# Editing a nanobody against ribosomal protein uS8

The target is small ribosomal subunit protein uS8 from Ruegeria pomeroyi.

Target sequence: MNDPIGDMLTRIRNAQLRGKSTVSTPGSKLRAWVLDVLADEGYIRGYEKSTDVNGHPTLNIELKYYEGEPVIRELKRVSKPGRRVYMGVKDIPSVRQGLGVSIVSTPKGVMSDANARSNNVGGEVLCTVF

Starting nanobody, numbered sequentially along the chain: QVQLVESGGGVVQAGGSLRLSCAASGSTSGILWMAWYRQAPGNVRRLVAAIAVSSGFTNYEDSVRGRFTISRDNAENTVSLQMNSLKPEDTAIYYCNVFSEYSYSYSDGSSWGQGTQVTVSS

A model of the two together, with the target as the first chain:
Amino acid sequence: MNDPIGDMLTRIRNAQLRGKSTVSTPGSKLRAWVLDVLADEGYIRGYEKSTDVNGHPTLNIELKYYEGEPVIRELKRVSKPGRRVYMGVKDIPSVRQGLGVSIVSTPKGVMSDANARSNNVGGEVLCTVF
Amino acid sequence: QVQLVESGGGVVQAGGSLRLSCAASGSTSGILWMAWYRQAPGNVRRLVAAIAVSSGFTNYEDSVRGRFTISRDNAENTVSLQMNSLKPEDTAIYYCNVFSEYSYSYSDGSSWGQGTQVTVSS
Repeated sequence: MNDPIGDMLTRIRNAQLRGKSTVSTPGSKLRAWVLDVLADEGYIRGYEKSTDVNGHPTLNIELKYYEGEPVIRELKRVSKPGRRVYMGVKDIPSVRQGLGVSIVSTPKGVMSDANARSNNVGGEVLCTVF
Repeated sequence: QVQLVESGGGVVQAGGSLRLSCAASGSTSGILWMAWYRQAPGNVRRLVAAIAVSSGFTNYEDSVRGRFTISRDNAENTVSLQMNSLKPEDTAIYYCNVFSEYSYSYSDGSSWGQGTQVTVSS
């Protein structure tokens, strides 16, 4: 798997197109930290940690809908293996003029663009969500 | 588990320089950031400088920008902090830190050294 975050985002998008209530992805700290931001910002209901039949960690994502429509309207991978995107705190873009969120890997943790600004840290822009 | 070994702390006069070094060993795959934090007596531990492993991108605390330089030796998983123009306010315990991920682990991602004392006398 060449882009674990990209794979997770694709699974979320595909599950939403099919109206699923949950979707599974391989578990990792980085995936879980991205999901923490999505949950804190109200884009998913949450997620649960489990293991598969081979003992490998799994994350079971609880998708969120409002009046039959996915709460996540747009989910874009920004930084990719082979083309990483790092930005200083002043350069982190506002998504849809603050209506969406950038998810940033920083030395202080994985966080929203708003939290990165509050902590005065820049980092790798992993993805955006609206 | 990542093991972190710090060196280079000590006592120095104001205006002087010190170079801190930290070597990471053990389970070093998945390190995203290497960093130095400091903690003065009665205060919380605060980020001083950090460097991204994949790109060399850096973050600095505003009060050290232009005086401190973080650098990384790619071959050795070693991070250094060159501290110039030291002030009494820089007196603190300095901690090496790594922020990392593992495919099969859910720990908090941070590993810390034992700390090294830096004392800047007037």

All structures and binding outcomes here are computed predictions, not laboratory measurements.

## Step 1: Ser105Arg/Tyr106Phe

In the binder's CDR3 loop, Ser105 grazes target Lys29, while Tyr106 rests against target Lys49, Pro57 and Leu59. Replacing both sharply reduces predicted binding. Arg105 finds no steady partner, and Phe106 only brushes Lys49. The tyrosine hydroxyl may help seat the ring, though arginine could share the blame.

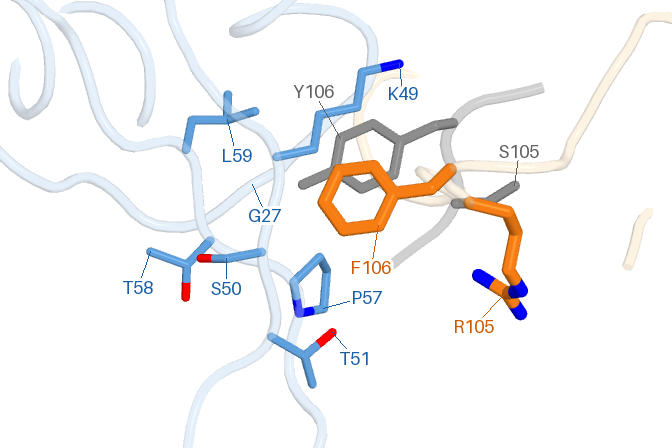
Ser105Arg/Tyr106Phe, with old side chains gray, new ones orange and target residues, including Lys49, Pro57 and Leu59, blue. Here and below, any dashes link polar atoms that lie close in one sampled model; only those that persist from model to model count as bonds in the text.

## Step 2: Leu32Tyr/Asn59His

Leu32 in CDR1 skims target Trp33 and Ser105. Asn59 in CDR2 contacts target Pro107 and Val121 and hydrogen-bonds to the Gly122 backbone. The predicted effect is strongly negative. Tyr32 adds packing and His59 keeps its neighbors, but the hydrogen bond disappears. Either larger ring may fit poorly.

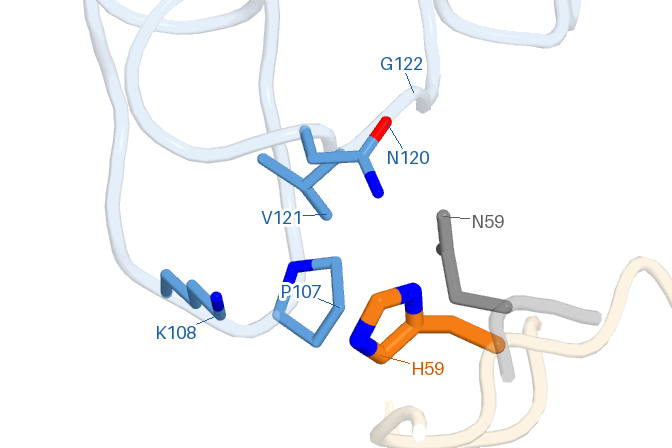
Asn59His beside target Pro107, Val121 and Gly122.

## Step 3: Ser105Arg/Asp108Ala

Both CDR3 residues lightly touch target Lys29, and Asp108 also grazes target Trp33. Predicted affinity decreases. Arg105 just reaches that tryptophan, and Ala108 has no lasting contact. A more positive loop may be unwelcome beside a lysine.

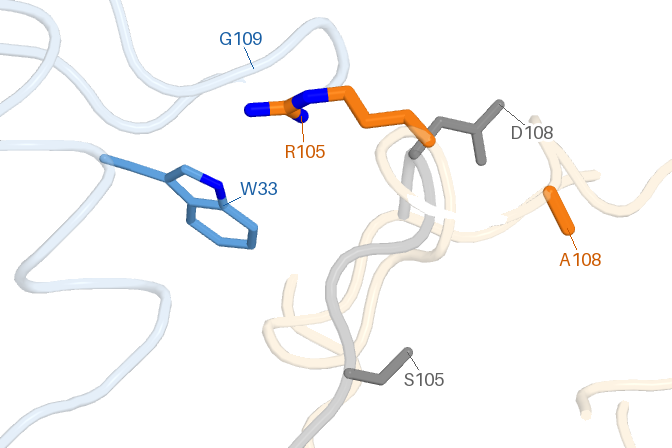
Ser105Arg/Asp108Ala near target Trp33 and Gly109, with the old binder overlaid on the new pose.

## Step 4: Trp33Asn/Ala52Ile/Ser55Phe

Binder Trp33, in CDR1, nestles among target Tyr86, Ser105, Thr106, Pro107 and Gly123, hydrogen-bonding to Ser105 and the Thr106 backbone. CDR2's Ala52 and Ser55 also meet Tyr86. The variant is expected to be a much weaker binder. No reliable pose emerges, plausibly because the edits remove a broad anchor while crowding Tyr86.

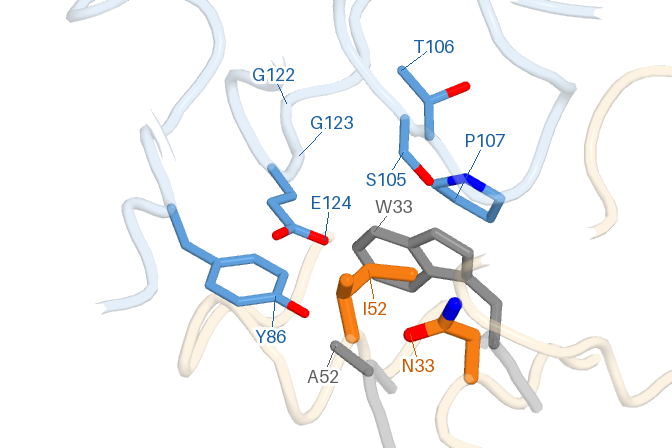
Trp33Asn/Ala52Ile overlaid on the earlier pose, near target Tyr86, Ser105 and Pro107.

## Step 5: Tyr104Phe/Ser105Ala

In CDR3, Tyr104 lies against target His56 and Pro57, and Ser105 brushes target Lys29. Removing both hydroxyls reduces predicted binding. Neither replacement holds a steady contact, suggesting that one or both polar groups help position the loop.

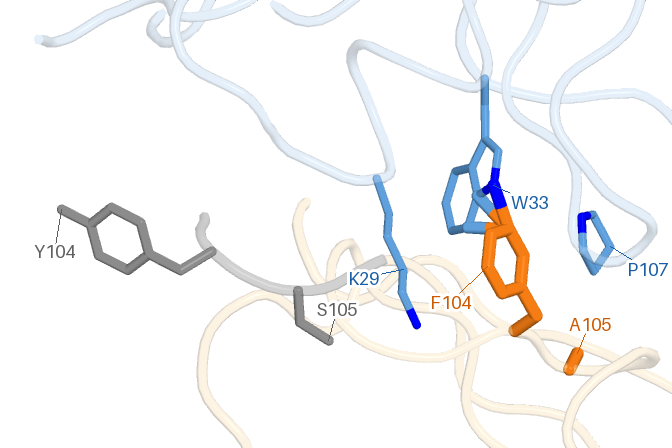
Tyr104Phe/Ser105Ala with target Lys29, Trp33 and Pro107, the old binder overlaid on the new pose.

## Step 6: Tyr104Phe/Tyr106Ile

These binder tyrosines together cover target Lys49, His56, Pro57 and Leu59. Predicted affinity decreases steeply. Both replacements let go of the target, so hydrophobicity alone seems insufficient for this partly polar patch.

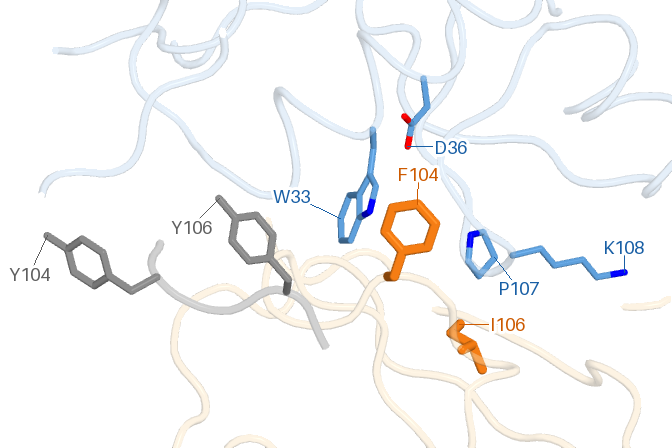
Tyr104Phe/Tyr106Ile with target Trp33, Asp36, Pro107 and Lys108, the old binder overlaid on the new pose.

## Step 7: Ser54Asp/Asp108Glu

Ser54 in CDR2 hydrogen-bonds to target Tyr86, while binder Asp108 skims target Lys29 and Trp33. Predicted binding is improved, and this variant replaces the starting design as the incumbent.

Asp54 keeps the hydrogen bond and adds a salt bridge to target Arg84, which probably outweighs repulsion from nearby target Glu124. Glu108 merely grazes target Trp33, although its contribution cannot be separated.

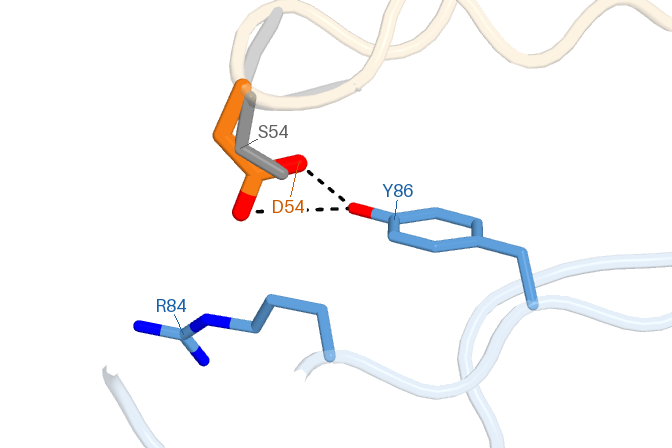
Ser54Asp beside target Arg84 and Tyr86.

## Step 8: Trp33Ile/Glu101Trp

Binder Trp33 spans the surface from target Tyr86 to Pro107, and CDR3's Glu101 leans on target Leu30 and Trp33. The predicted effect is heavily negative, with no dependable pose. Isoleucine lacks tryptophan's flat face and side-chain hydrogen-bond donor, a likely cost, though the bulk at 101 may also interfere.

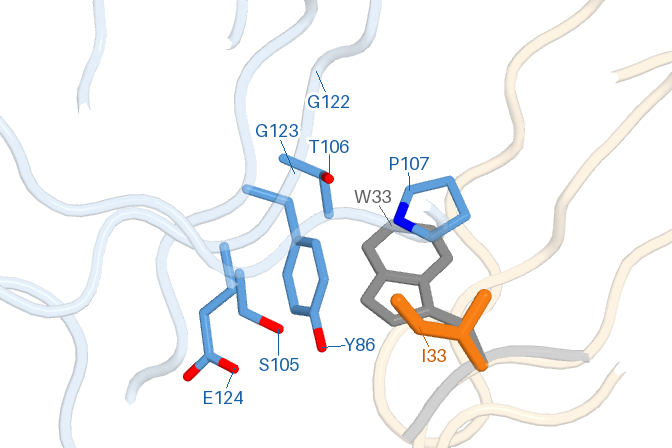
Trp33Ile overlaid on the earlier pose, among target Tyr86, Ser105, Thr106 and Pro107.

## Step 9: Phe99Leu/Tyr102Asp

Within CDR3, Phe99 contacts target Trp33 and Gly109, while Tyr102 has no steady partner. Predicted affinity increases, and both edits join the incumbent.

Leu99 stays against target Trp33, Asp102 just reaches target Lys29, and binder Tyr106 picks up packing with target Gly27, Lys49 and Pro57. The smaller leucine may let the loop settle, and an acid should complement the lysine.

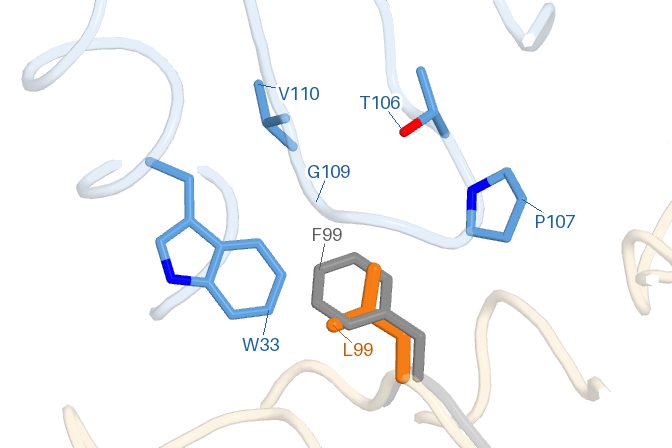
Phe99Leu beside target Trp33, Gly109 and Val110.

## Step 10: Ala52Leu/Asp102Gln

Binder Ala52 sits against target Tyr86, and Asp102 brushes target Lys29. Predicted binding is reduced. Leu52 still meets Tyr86, but binder Trp33 and Asp54 lose it, and the salt bridge to target Arg84 breaks. Neutral Gln102 makes no steady contact. The larger leucine seems to displace its neighbors.

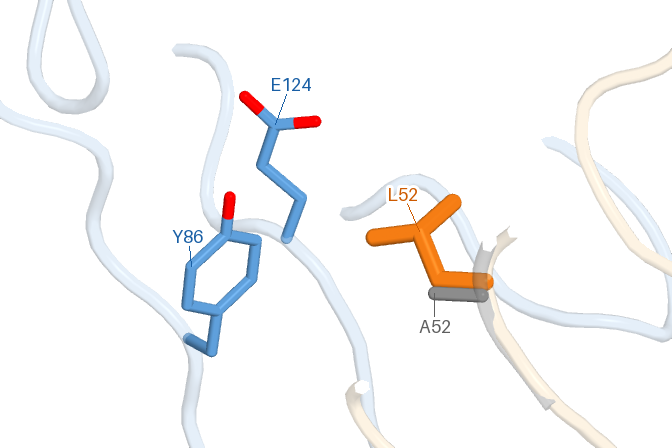
Ala52Leu beside target Tyr86 and Glu124.

## Step 11: Leu32Tyr/Tyr104Lys

Binder Leu32 grazes target Trp33 and Ser105, while Tyr104 rests on target Pro57. This pair is expected to give a weaker binder. Tyr32 reaches target Leu30 as binder Glu101 loses it, Lys104 scarcely meets Pro57, and binder Asp54 loses its bond to target Tyr86. The new packing apparently fails to repay those losses.

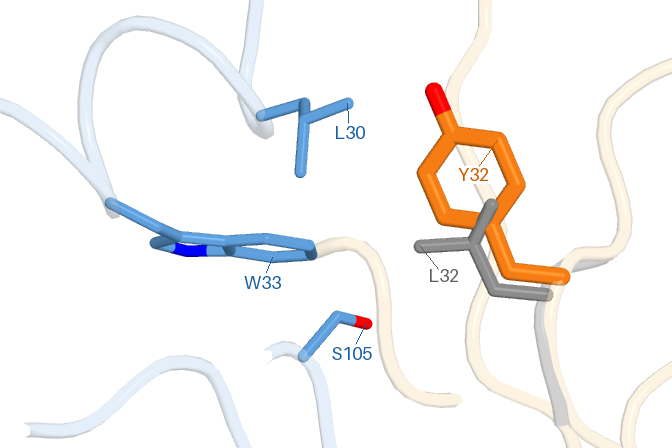
Leu32Tyr near target Leu30, Trp33 and Ser105.

## Step 12: Phe57Leu/Ser107Glu

Phe57 in CDR2 covers target Tyr86, Met87 and Gly88, and Ser107 in CDR3 skims target Lys29. Predicted affinity decreases greatly. Glu107 makes a backbone hydrogen bond to Lys29, but Leu57 reaches only Tyr86, which slips away from binder Trp33 and Asp54. The aromatic ring may support this whole cluster.

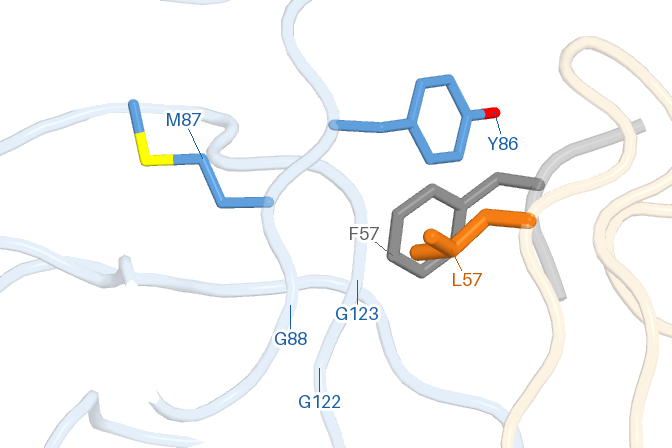
Phe57Leu beside target Tyr86, Met87 and Gly88.

## Step 13: Ala50Leu/Asp54Tyr

In CDR2, Ala50 touches target Pro107, and Asp54 engages target Arg84 and Tyr86. Predicted binding is severely reduced, and the binder cannot be placed with confidence. Leucine may crowd the proline, while tyrosine gives up the charge needed for the salt bridge.

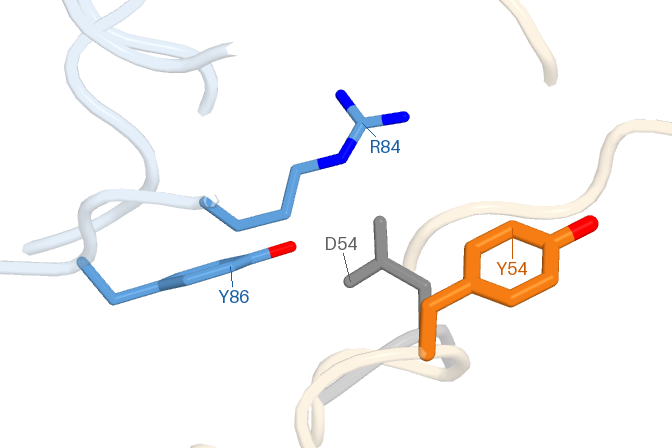
Asp54Tyr overlaid on the earlier pose, beside target Arg84 and Tyr86.

## Step 14: Val53Ala/Asn59Leu/Ser107Gly

CDR2's Val53 has no steady contact. Binder Asn59 meets target Pro107, Val121 and Gly122, and Ser107 brushes target Lys29. The predicted effect is positive, making this the incumbent.

Leu59 lies against Pro107 and Gly122, so the hydrogen bond lost in step 2 appears dispensable. Binder Gly107 and Glu108 form backbone hydrogen bonds to target Trp33 and Lys29, respectively, and binder Glu101 bonds to the target's Leu30 backbone. Binder Trp33 gives up its bond to target Thr106. Glycine's flexibility may help CDR3 settle, and leucine suits a nonpolar proline, but no edit is tested alone.

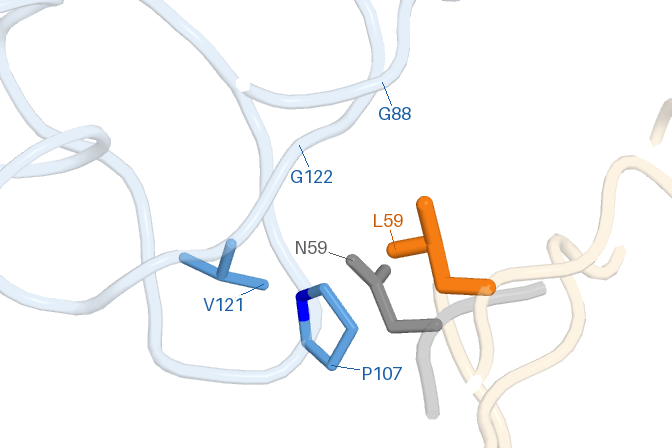
Asn59Leu beside target Pro107, Val121 and Gly122.

## Step 15: Ser105Thr/Gly107Lys

Binder Ser105 grazes target Ser28 and Lys29, while Gly107 bonds to target Trp33. Predicted affinity decreases. Thr105 still brushes Lys29, and the Lys107 backbone bonds to it. However, binder Asp102 loses the salt bridge, packing and backbone hydrogen bond it has with Lys29 in the incumbent, a likely cost.

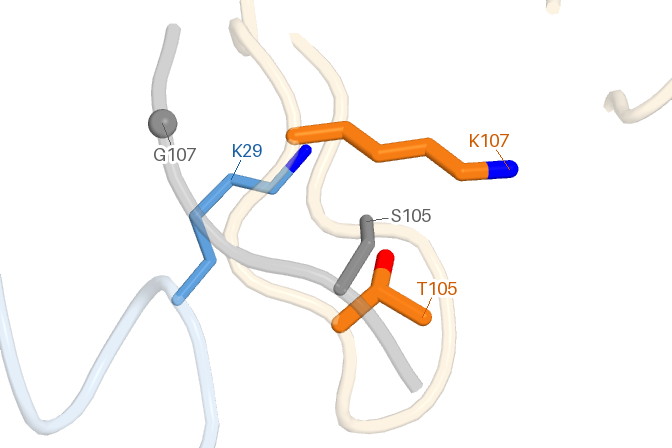
Ser105Thr/Gly107Lys near target Lys29, with the old binder overlaid on the new pose.

## Step 16: Ser100Asn/Gly107Asn

CDR3's Ser100 lightly touches target Lys29 and Trp33, and Gly107 bonds to the latter. A weaker binder is expected. Asn100 keeps the light contacts, Asn107 holds none, and binder Asp102 again releases Lys29. The repeated loss suggests that glycine permits a loop shape that positions Asp102.

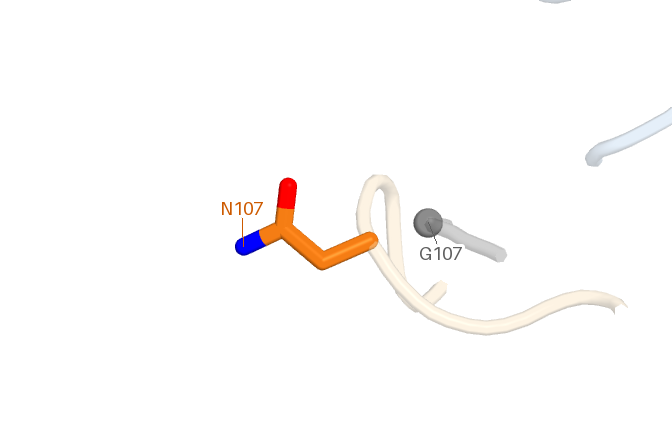
Gly107Asn, with no target residue close enough to draw.

## Step 17: Ala52Ile/Gly107Ser

Binder Ala52 contacts target Tyr86, and Gly107 holds its bond to target Trp33. The predicted effect is strongly negative. Ile52 meets Tyr86 while binder Trp33 loses it, echoing the apparent crowding in step 10. Ser107 bonds to target Lys29, and binder Asp102 loses its backbone bond there.

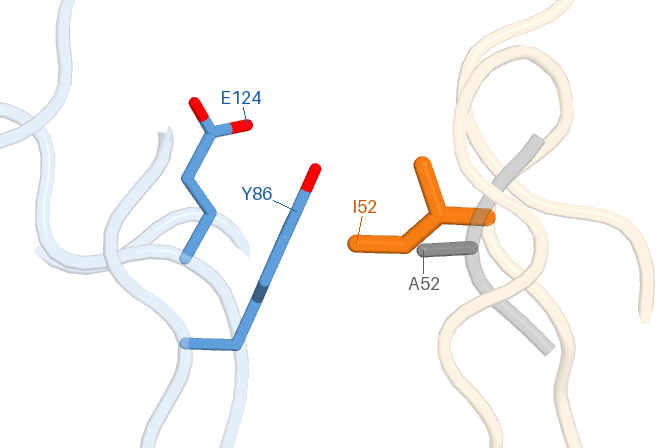
Ala52Ile beside target Tyr86 and Glu124.

## What this target wants

The best design comes from step 14 and carries Val53Ala/Ser54Asp/Asn59Leu/Phe99Leu/Tyr102Asp/Ser107Gly/Asp108Glu. Its predicted binding is greatly improved over the start, with a confidently modelled interface.

Final sequence: QVQLVESGGGVVQAGGSLRLSCAASGSTSGILWMAWYRQAPGNVRRLVAAIAADSGFTLYEDSVRGRFTISRDNAENTVSLQMNSLKPEDTAIYYCNVLSEDSYSYGEGSSWGQGTQVTVSS

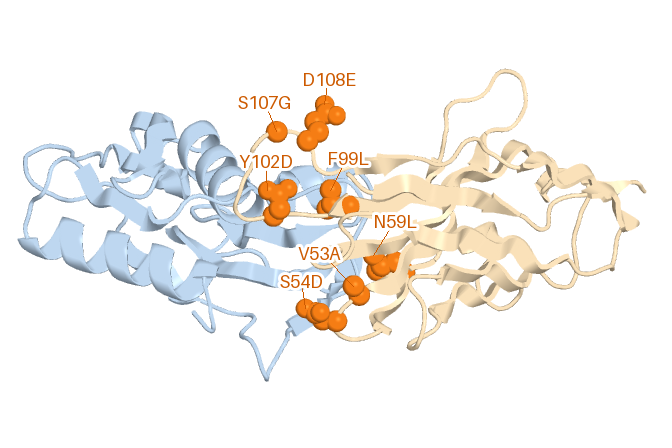
The final complex, with the target pale blue, the binder pale orange and changed side chains as orange spheres.

Around target Tyr86 and Pro107, the predictions favor a binder with tryptophan at 33, phenylalanine at 57, small side chains at 50 and 52, and leucine at 59. They also favor aspartates at 54 and 102, facing target Arg84 and Lys29.

Elsewhere in CDR3, they favor leucine at 99 against target Trp33, tyrosines at 104 and 106 near target Pro57, and glycine at 107. They disfavor bulk at the small CDR2 positions, loss of the aromatic anchors and added positive charge in CDR3. Because every step combines edits, each single-position preference remains an inference.